# Nanobody variants against a DUF1330 protein

The target was a DUF1330 domain-containing protein from Hyphomonadaceae, and the binder was a 126-residue nanobody (VHH). The modelled site was a largely helical surface with adjoining loops.

Target sequence: MPAFIVATVEIQDLDKFKAYATTIAGLAEQYGGESVVKGAAIDVLEGSAPAGERIVVTRFPDEASARAYIADPVYADGKARRAGAATVCMRLVVT

Starting nanobody: EVQLVESGGGVVQPGGSLRLSCAASGFTVSESPMYWYRQAAGIERELIASIHINGWTYYVKSVKGRFTISRDNSENTMYLQMNSLRAEDTGLYYCAKAEMVRRDGRPYPLGPAKYWGQGTLVTVSS

The predicted pose of the binder on its target:
């Protein structure tokens, strides 16, 4: 059953965040990940969200694939390198 | 039993080249993501390169364009070709893999690298 990694991203340093994103491009695909939303800006229809917040949504074939992506040491390296560039909240949604 | 044995380290001048080998047993190198790390004195081990099941490769910025990771399934061995070596490349080089589990017939890593070799020393000096 498909699983989704849904991340909200509040960017503090756009150039550093873009460099990180480019560096790890292709990793999710190694686990069957397919980009659904590629850092789109949010239009708030109800409630509130941080100004400038963006959404990233990646669909995986199953929960195990999504978790394997996050567990990969390359992902951990990329996460460390983006420190200070963005505030990221990641959620896993299993359908 | 998973075992990883590095070899090929040595002393080279700046600009020189070395080829490191990681002989693996207890698993098939083509069926697992595999990683090279290095450790300079006083610093934690750092990921420098990886190769994944379908051949996708990753390199950190400091080595990209100079180092090439590869594998040879007939030898069950992973390689790191290091060109244009610099003094900052001095350190212990480790190959590594994560613990793998199977779920629904598919292999998945369980977390950070768990299996490590003993390391091979690379010294780049004038």
């Amino acid at each position: 059953m498909p699983a989704f990694i849904v991340a909200t991203v509040e960017i503090q340093d756009l150039d550093k965040f873009k460099a990180y994103a480019t560096t790890i491009a292709g990793l999710a695909e190694q686990y069957g990940g397919e980009s659904v939303v590629k850092g789109a800006a949010i239009d708030v229809l109800e409630g509130s969200a941080p100004a400038g917040e963006r959404i990233v949504v990646t669909r995986f074939p199953d929960e195990a694939s999504a978790r394997a992506y996050i567990a990969d040491p390359v992902y951990a390296d990329g996460k460390a390198r983006r420190a200070g560039a963005a505030t990221v909240c990641m959620r896993l949604v299993v359908t | 039993e998973v075992q990883l044995v590095e070899s090929g380290g040595g002393v080279v001048q700046p600009g020189g080249s070395l080829r490191l080998s990681c002989a693996a047993s207890g698993f098939t190198v083509s069926e697992s993501p595999m990683y090279w790390y290095r450790q300079a004195a006083g610093i934690e081990r750092e990921l420098i390169a990886s190769i994944h099941i379908n051949g996708w490769t990753y390199y950190v910025k400091s080595v990209k364009g100079r180092f090439t990771i590869s594998r040879d399934n007939s030898e069950n061995t992973m390689y790191l070709q290091m060109n244009s070596l610099r003094a900052e490349d001095t350190g212990l080089y480790y190959c590594a893999k994560a613990e793998m589990v199977r779920r629904d017939g598919r292999p998945y890593p369980l977390g950070p690298a768990k299996y490590w070799g003993q390391g091979t020393l690379v010294t780049v000096s004038s």

All structures and effects described here came from computation, and none was measured experimentally. Residues are numbered sequentially along each chain, without an antibody numbering scheme. Each design was compared with its parent, the best design up to that point.

## CDR2 and CDR1 at target Gln30 and Asp72

N54S was predicted to leave the binder holding the target more tightly. Both asparagine and serine at this CDR2 position hydrogen-bonded to target Gln30, so the contacts did not explain the gain, although the smaller side chain may have fitted more easily. The change was carried forward.

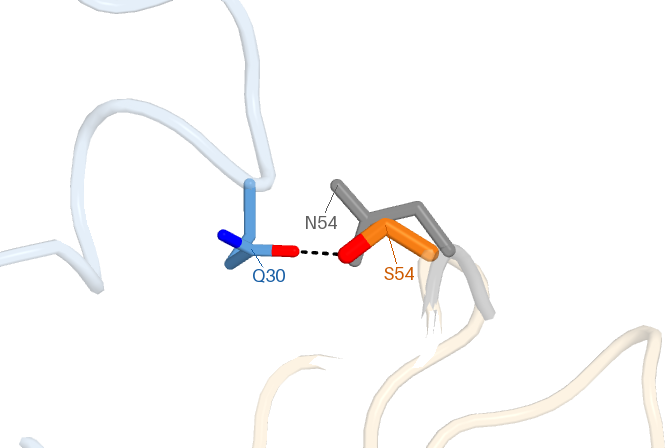
N54S beside target Gln30, with the old side chain in gray, the new one in orange and the target in blue. Each close-up shows one of several predicted models, with close polar atoms joined by dashes; the text counts only contacts that most of the models share.

Per the model, Y35L sharply lowered affinity. In the parent, Tyr35 of CDR1 hydrogen-bonded to target Asp72 and lay against target Pro73. Leucine has neither the hydroxyl nor the flat ring, and this design could not be placed reliably on the target. Tyrosine was kept.

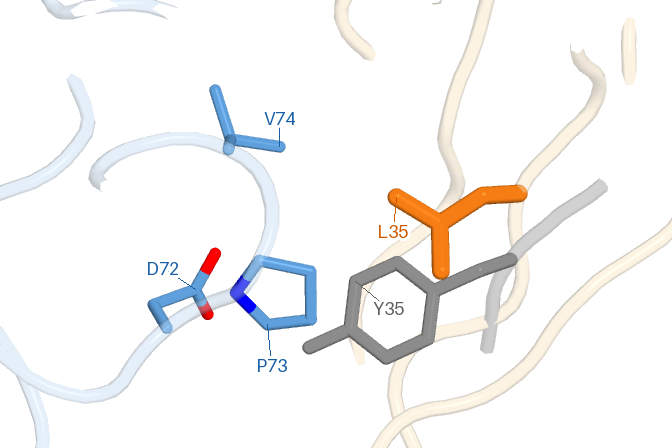
Y35L with target Asp72, Pro73 and Val74.

## CDR3 at target Ala64 and Pro73

The computed outcome of Y108I was a gain in binding. Tyr108 of CDR3 had touched target Ala64 and Ala68, whereas isoleucine touched only Ala64. Elsewhere, binder Tyr35 gained packing against target Asp72, so the benefit may have been indirect. This design became the parent.

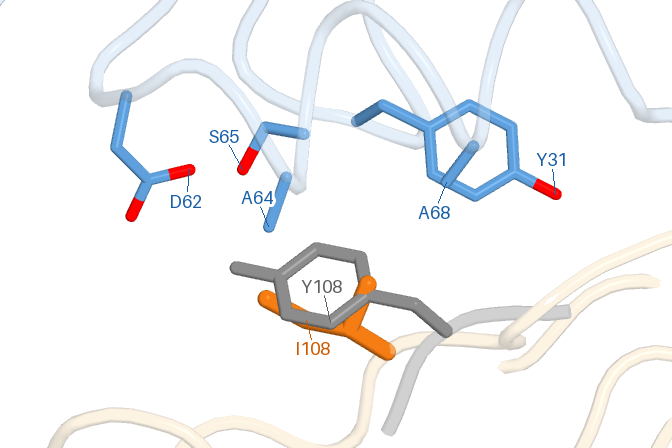
Y108I near target Ala64, Ser65 and Ala68.

The predicted effect of A113P on binding was favorable. Ala113 of CDR3 had made no steady contact, but proline rested against target Pro73. New hydrogen bonds also linked binder Trp56 to the backbone of target Ala25, and binder Tyr58 and the Tyr59 backbone to target Arg81. Proline restricts backbone motion and may have steadied the loop while adding nonpolar contact. It was carried forward with N54S+Y108I.

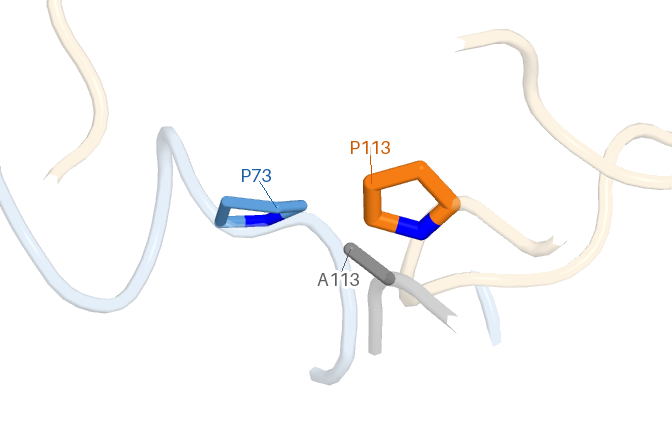
A113P beside target Pro73.

## CDR2 and CDR3 around target Ala25 to Tyr31

W56F was expected to leave the nanobody less able to bind. Trp56 of CDR2 had covered target Ala25, Gly26, Leu27, Gln30 and Val74 and hydrogen-bonded to the Ala25 backbone. Phenylalanine kept most of this packing but lost Val74 and the hydrogen bond. A new contact with target Ile24 and a bond from the binder's Ser54 backbone to target Gln30 apparently did not compensate, and the change was dropped.

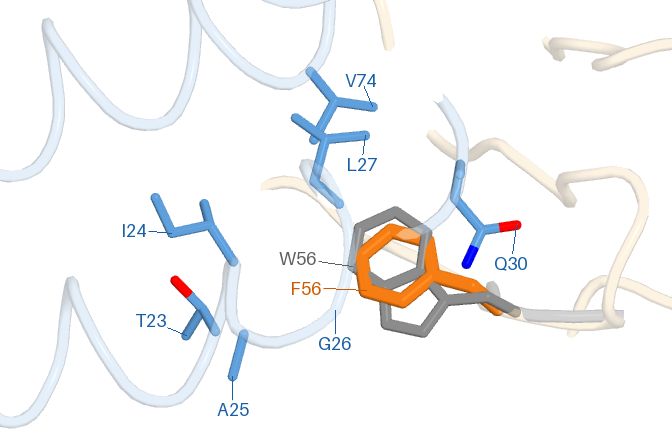
W56F with target Ile24, Ala25, Gly26, Leu27, Gln30 and Val74.

For this binder, P109V hindered modelled binding. Valine preserved this CDR3 position's contact with target Tyr31 and added Ala71, while framework Leu47 gained contact with target Asp77. However, binder Tyr58 and Tyr59 lost their hydrogen bonds to target Arg81, and binder Val60 lost contact with target Asp77. Proline, which was retained, may have supported those distant contacts by shaping the loop.

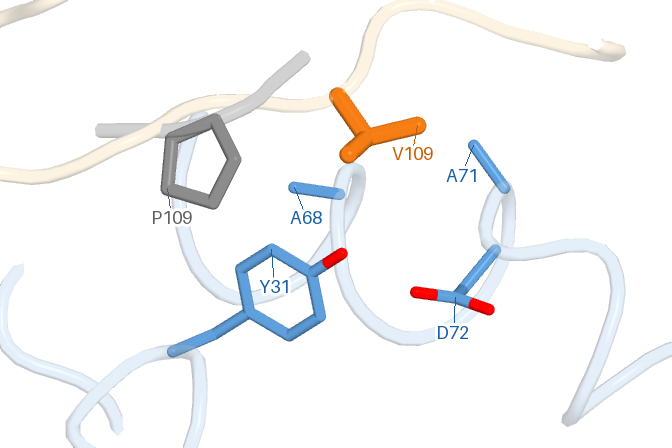
P109V with target Tyr31, Ala68, Ala71 and Asp72.

W56Y was predicted to leave the binder attached less tightly. Tyrosine kept the hydrogen bond to the backbone of target Ala25 but lost packing against Ala25 and Val74. The bond alone therefore seemed insufficient, and both smaller aromatics pointed to a need for tryptophan's broad ring system. The parent was unchanged.

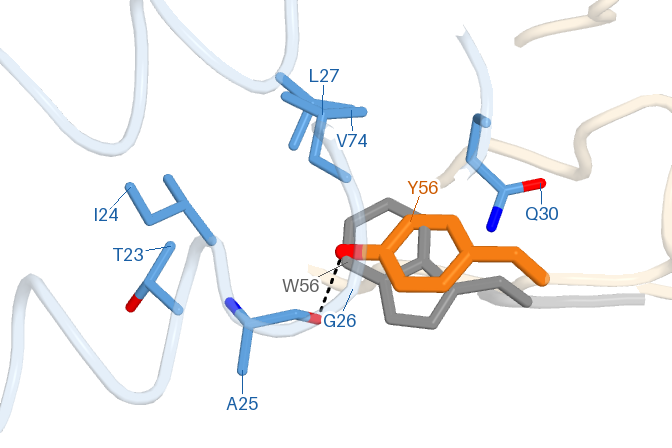
W56Y with target Ala25, Gly26, Leu27, Gln30 and Val74.

According to the model, W56R greatly lowered affinity. No dependable bound arrangement emerged, so its contacts could not be compared with those of tryptophan. A flexible, charged side chain was probably a poor match for the mostly nonpolar patch around target Leu27. Binder Trp56 stayed.

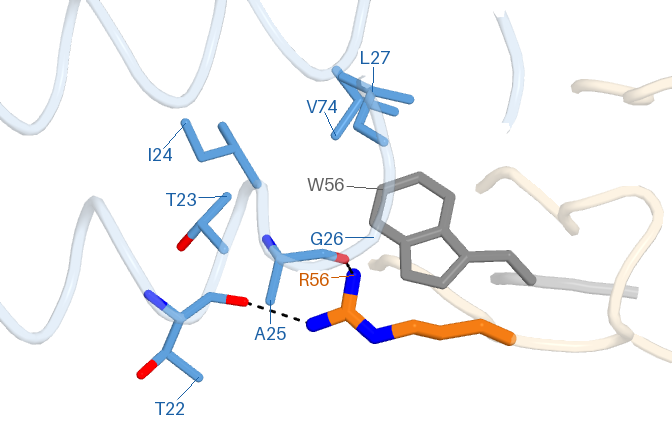
W56R with target Thr22 through Leu27 and Val74.

## CDR3 margins and the CDR2 face

The computed outcome of L110T was no real change in binding. Neither leucine nor the smaller, polar threonine made steady contact with the target from this CDR3 position, which probably explained the tolerance. The change was not adopted.

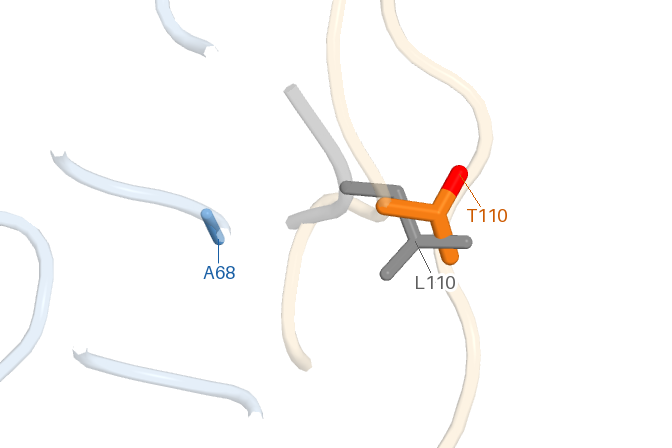
L110T with target Ala68.

The predicted effect of S54D was strongly unfavorable. Binder Ser54 had hydrogen-bonded to target Gln30, whereas the aspartate design had no trustworthy placement. Since neutral asparagine, of similar size, had also made that bond, the negative charge or the lack of a hydrogen-bond donor was a likelier cause than bulk alone. Serine was kept.

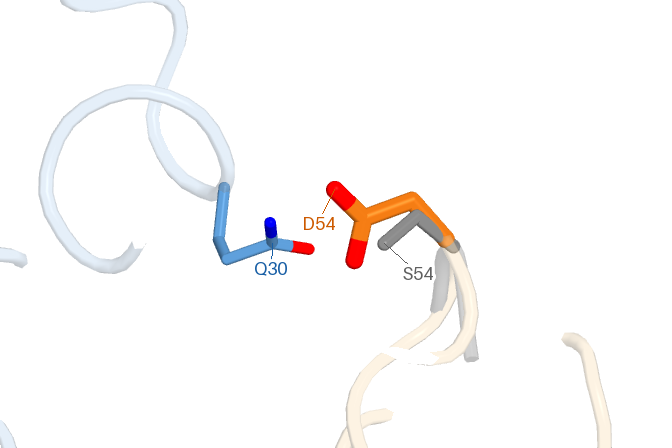
S54D beside target Gln30, with the variant laid onto the parent's pose.

P112M was expected to leave the nanobody about as able to bind as before. Pro112 of CDR3 had only grazed target Ala71 and Pro73. Methionine made fuller contact with Ala71, and binder Asp104 no longer sat close to the like charge of target Asp62. These shifts brought no evident net benefit, and the parent stood.

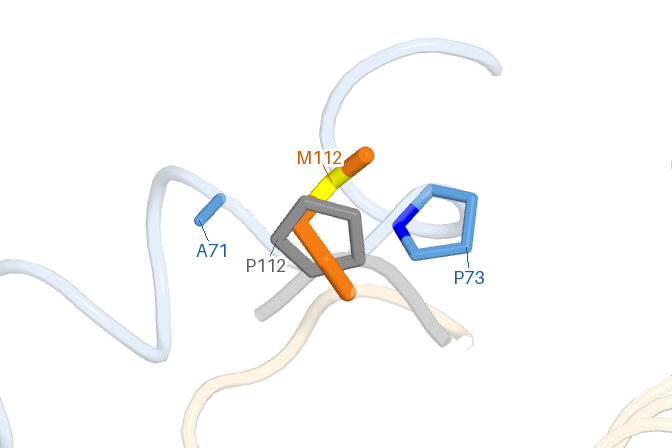
P112M with target Ala71 and Pro73.

For this binder, Y58V severely hindered modelled binding. Tyr58 of CDR2 had spanned target Thr23, Ile24, Val74 and Asp77, with hydrogen bonds to Asp77 and Arg81. The short, nonpolar valine reached only Val74. Binder Trp56 also lost its bond to target Ala25 and its contact with Val74, and the binder's Tyr59 backbone lost its bond to target Arg81. Tyrosine thus appeared to support its neighbors too, and it was retained.

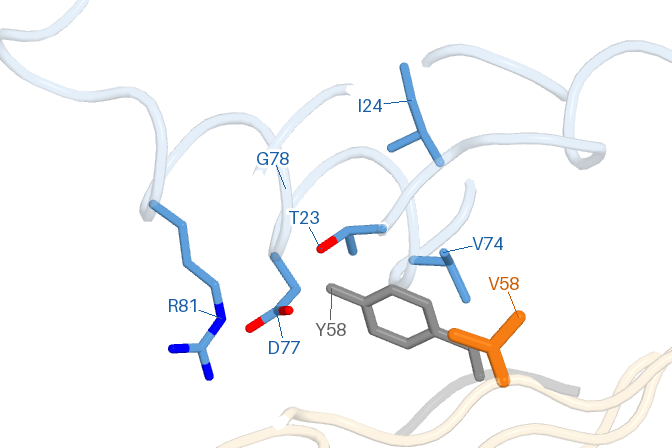
Y58V with target Thr23, Ile24, Val74, Asp77 and Arg81.

I108Y, which restored the starting residue, was predicted to leave binding about as tight. In this parent, Ile108 only brushed target Asp62, Ser65 and Ala68, while tyrosine lay against Ala64. Isoleucine's earlier advantage was not apparent, perhaps because binder Pro113 was now present. Isoleucine remained in place.

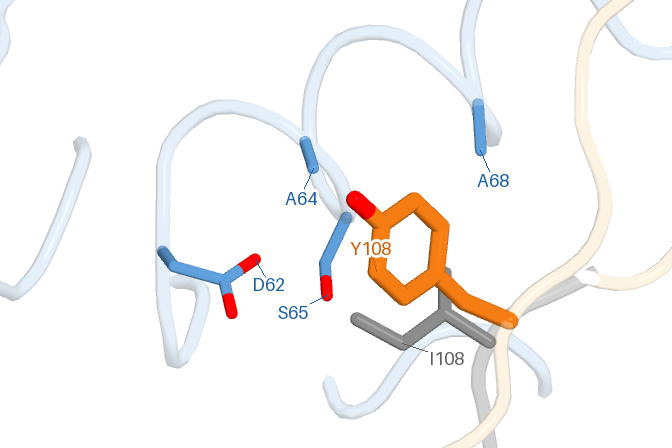
I108Y with target Asp62, Ala64, Ser65 and Ala68.

Per the model, I53H did not appreciably alter affinity. Ile53 of CDR2 had no steady target contact, and histidine reached target Gln30. That residue was already engaged by binder His52, Ser54 and Trp56, so further contact may have added little. The change was not kept.

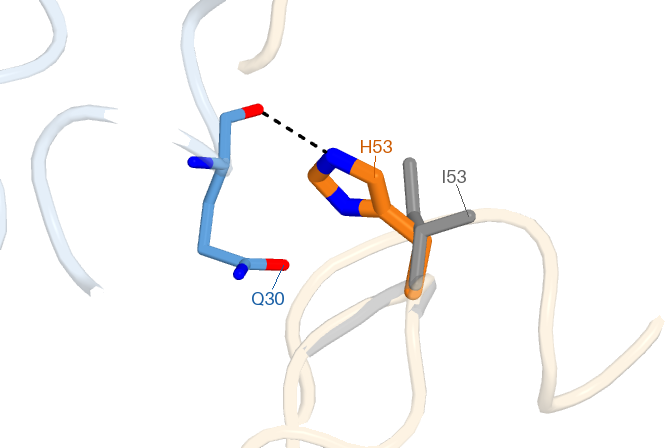
I53H beside target Gln30.

## CDR1 at target Asp72 and Pro73

The computed outcome of Y35R was a large loss of binding. Binder Tyr35 had hydrogen-bonded to target Asp72 and pressed against both Asp72 and Pro73. Arginine formed a salt bridge with Asp72, hydrogen-bonded to target Gln30 and Tyr31 and lay against Tyr31, but the nanobody sat in a different pose. Charge pairing apparently could not replace the original fit, and the change was rejected.

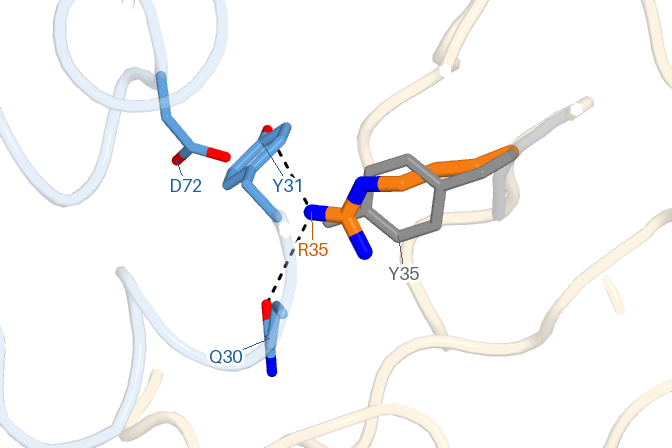
Y35R with target Gln30, Tyr31 and Asp72, with the parent laid onto the new pose.

The predicted effect of Y35F was strongly unfavorable. Phenylalanine still met target Pro73 but lost both the hydrogen bond and the packing with Asp72. Because it lacks only tyrosine's hydroxyl, that group appeared central here, consistent with the leucine and arginine designs. The parent was retained.

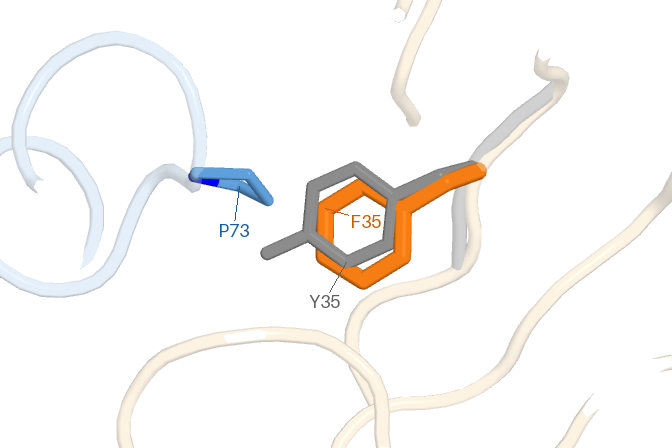
Y35F beside target Pro73, with the parent laid onto the new pose.

## The whole interface

The best design was N54S+Y108I+A113P. Its predicted binding was far better than that of the starting nanobody, and its interface was modelled with moderate confidence.

Final nanobody: EVQLVESGGGVVQPGGSLRLSCAASGFTVSESPMYWYRQAAGIERELIASIHISGWTYYVKSVKGRFTISRDNSENTMYLQMNSLRAEDTGLYYCAKAEMVRRDGRPIPLGPPKYWGQGTLVTVSS

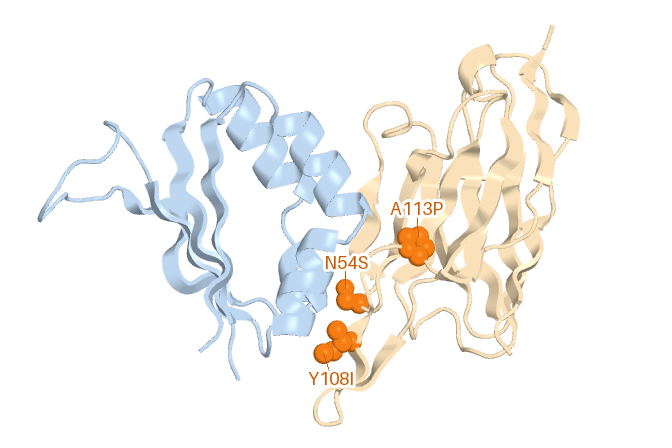
The final complex, with the target in pale blue, the binder in pale orange and the side chains of N54S+Y108I+A113P as orange spheres.

The predictions favored an interface carried by aromatic binder residues that both pack and hydrogen-bond: Tyr35 at target Asp72 and Pro73, Trp56 across the target's Ala25 to Gln30 stretch and Val74, and Tyr58 reaching target Asp77 and Arg81. Around them, they favored a small, neutral serine at binder position 54 beside target Gln30, and prolines at binder positions 109 and 113 against target Tyr31 and Pro73. Binder positions 53, 110 and 112 tolerated the changes tried, as did 108 once Pro113 was present.

The predictions argued against removing the hydroxyl of binder Tyr35, shrinking Trp56 or Tyr58, and placing arginine at 35 or 56 or aspartate at 54. They favored preserving this core over adding contacts at its edge.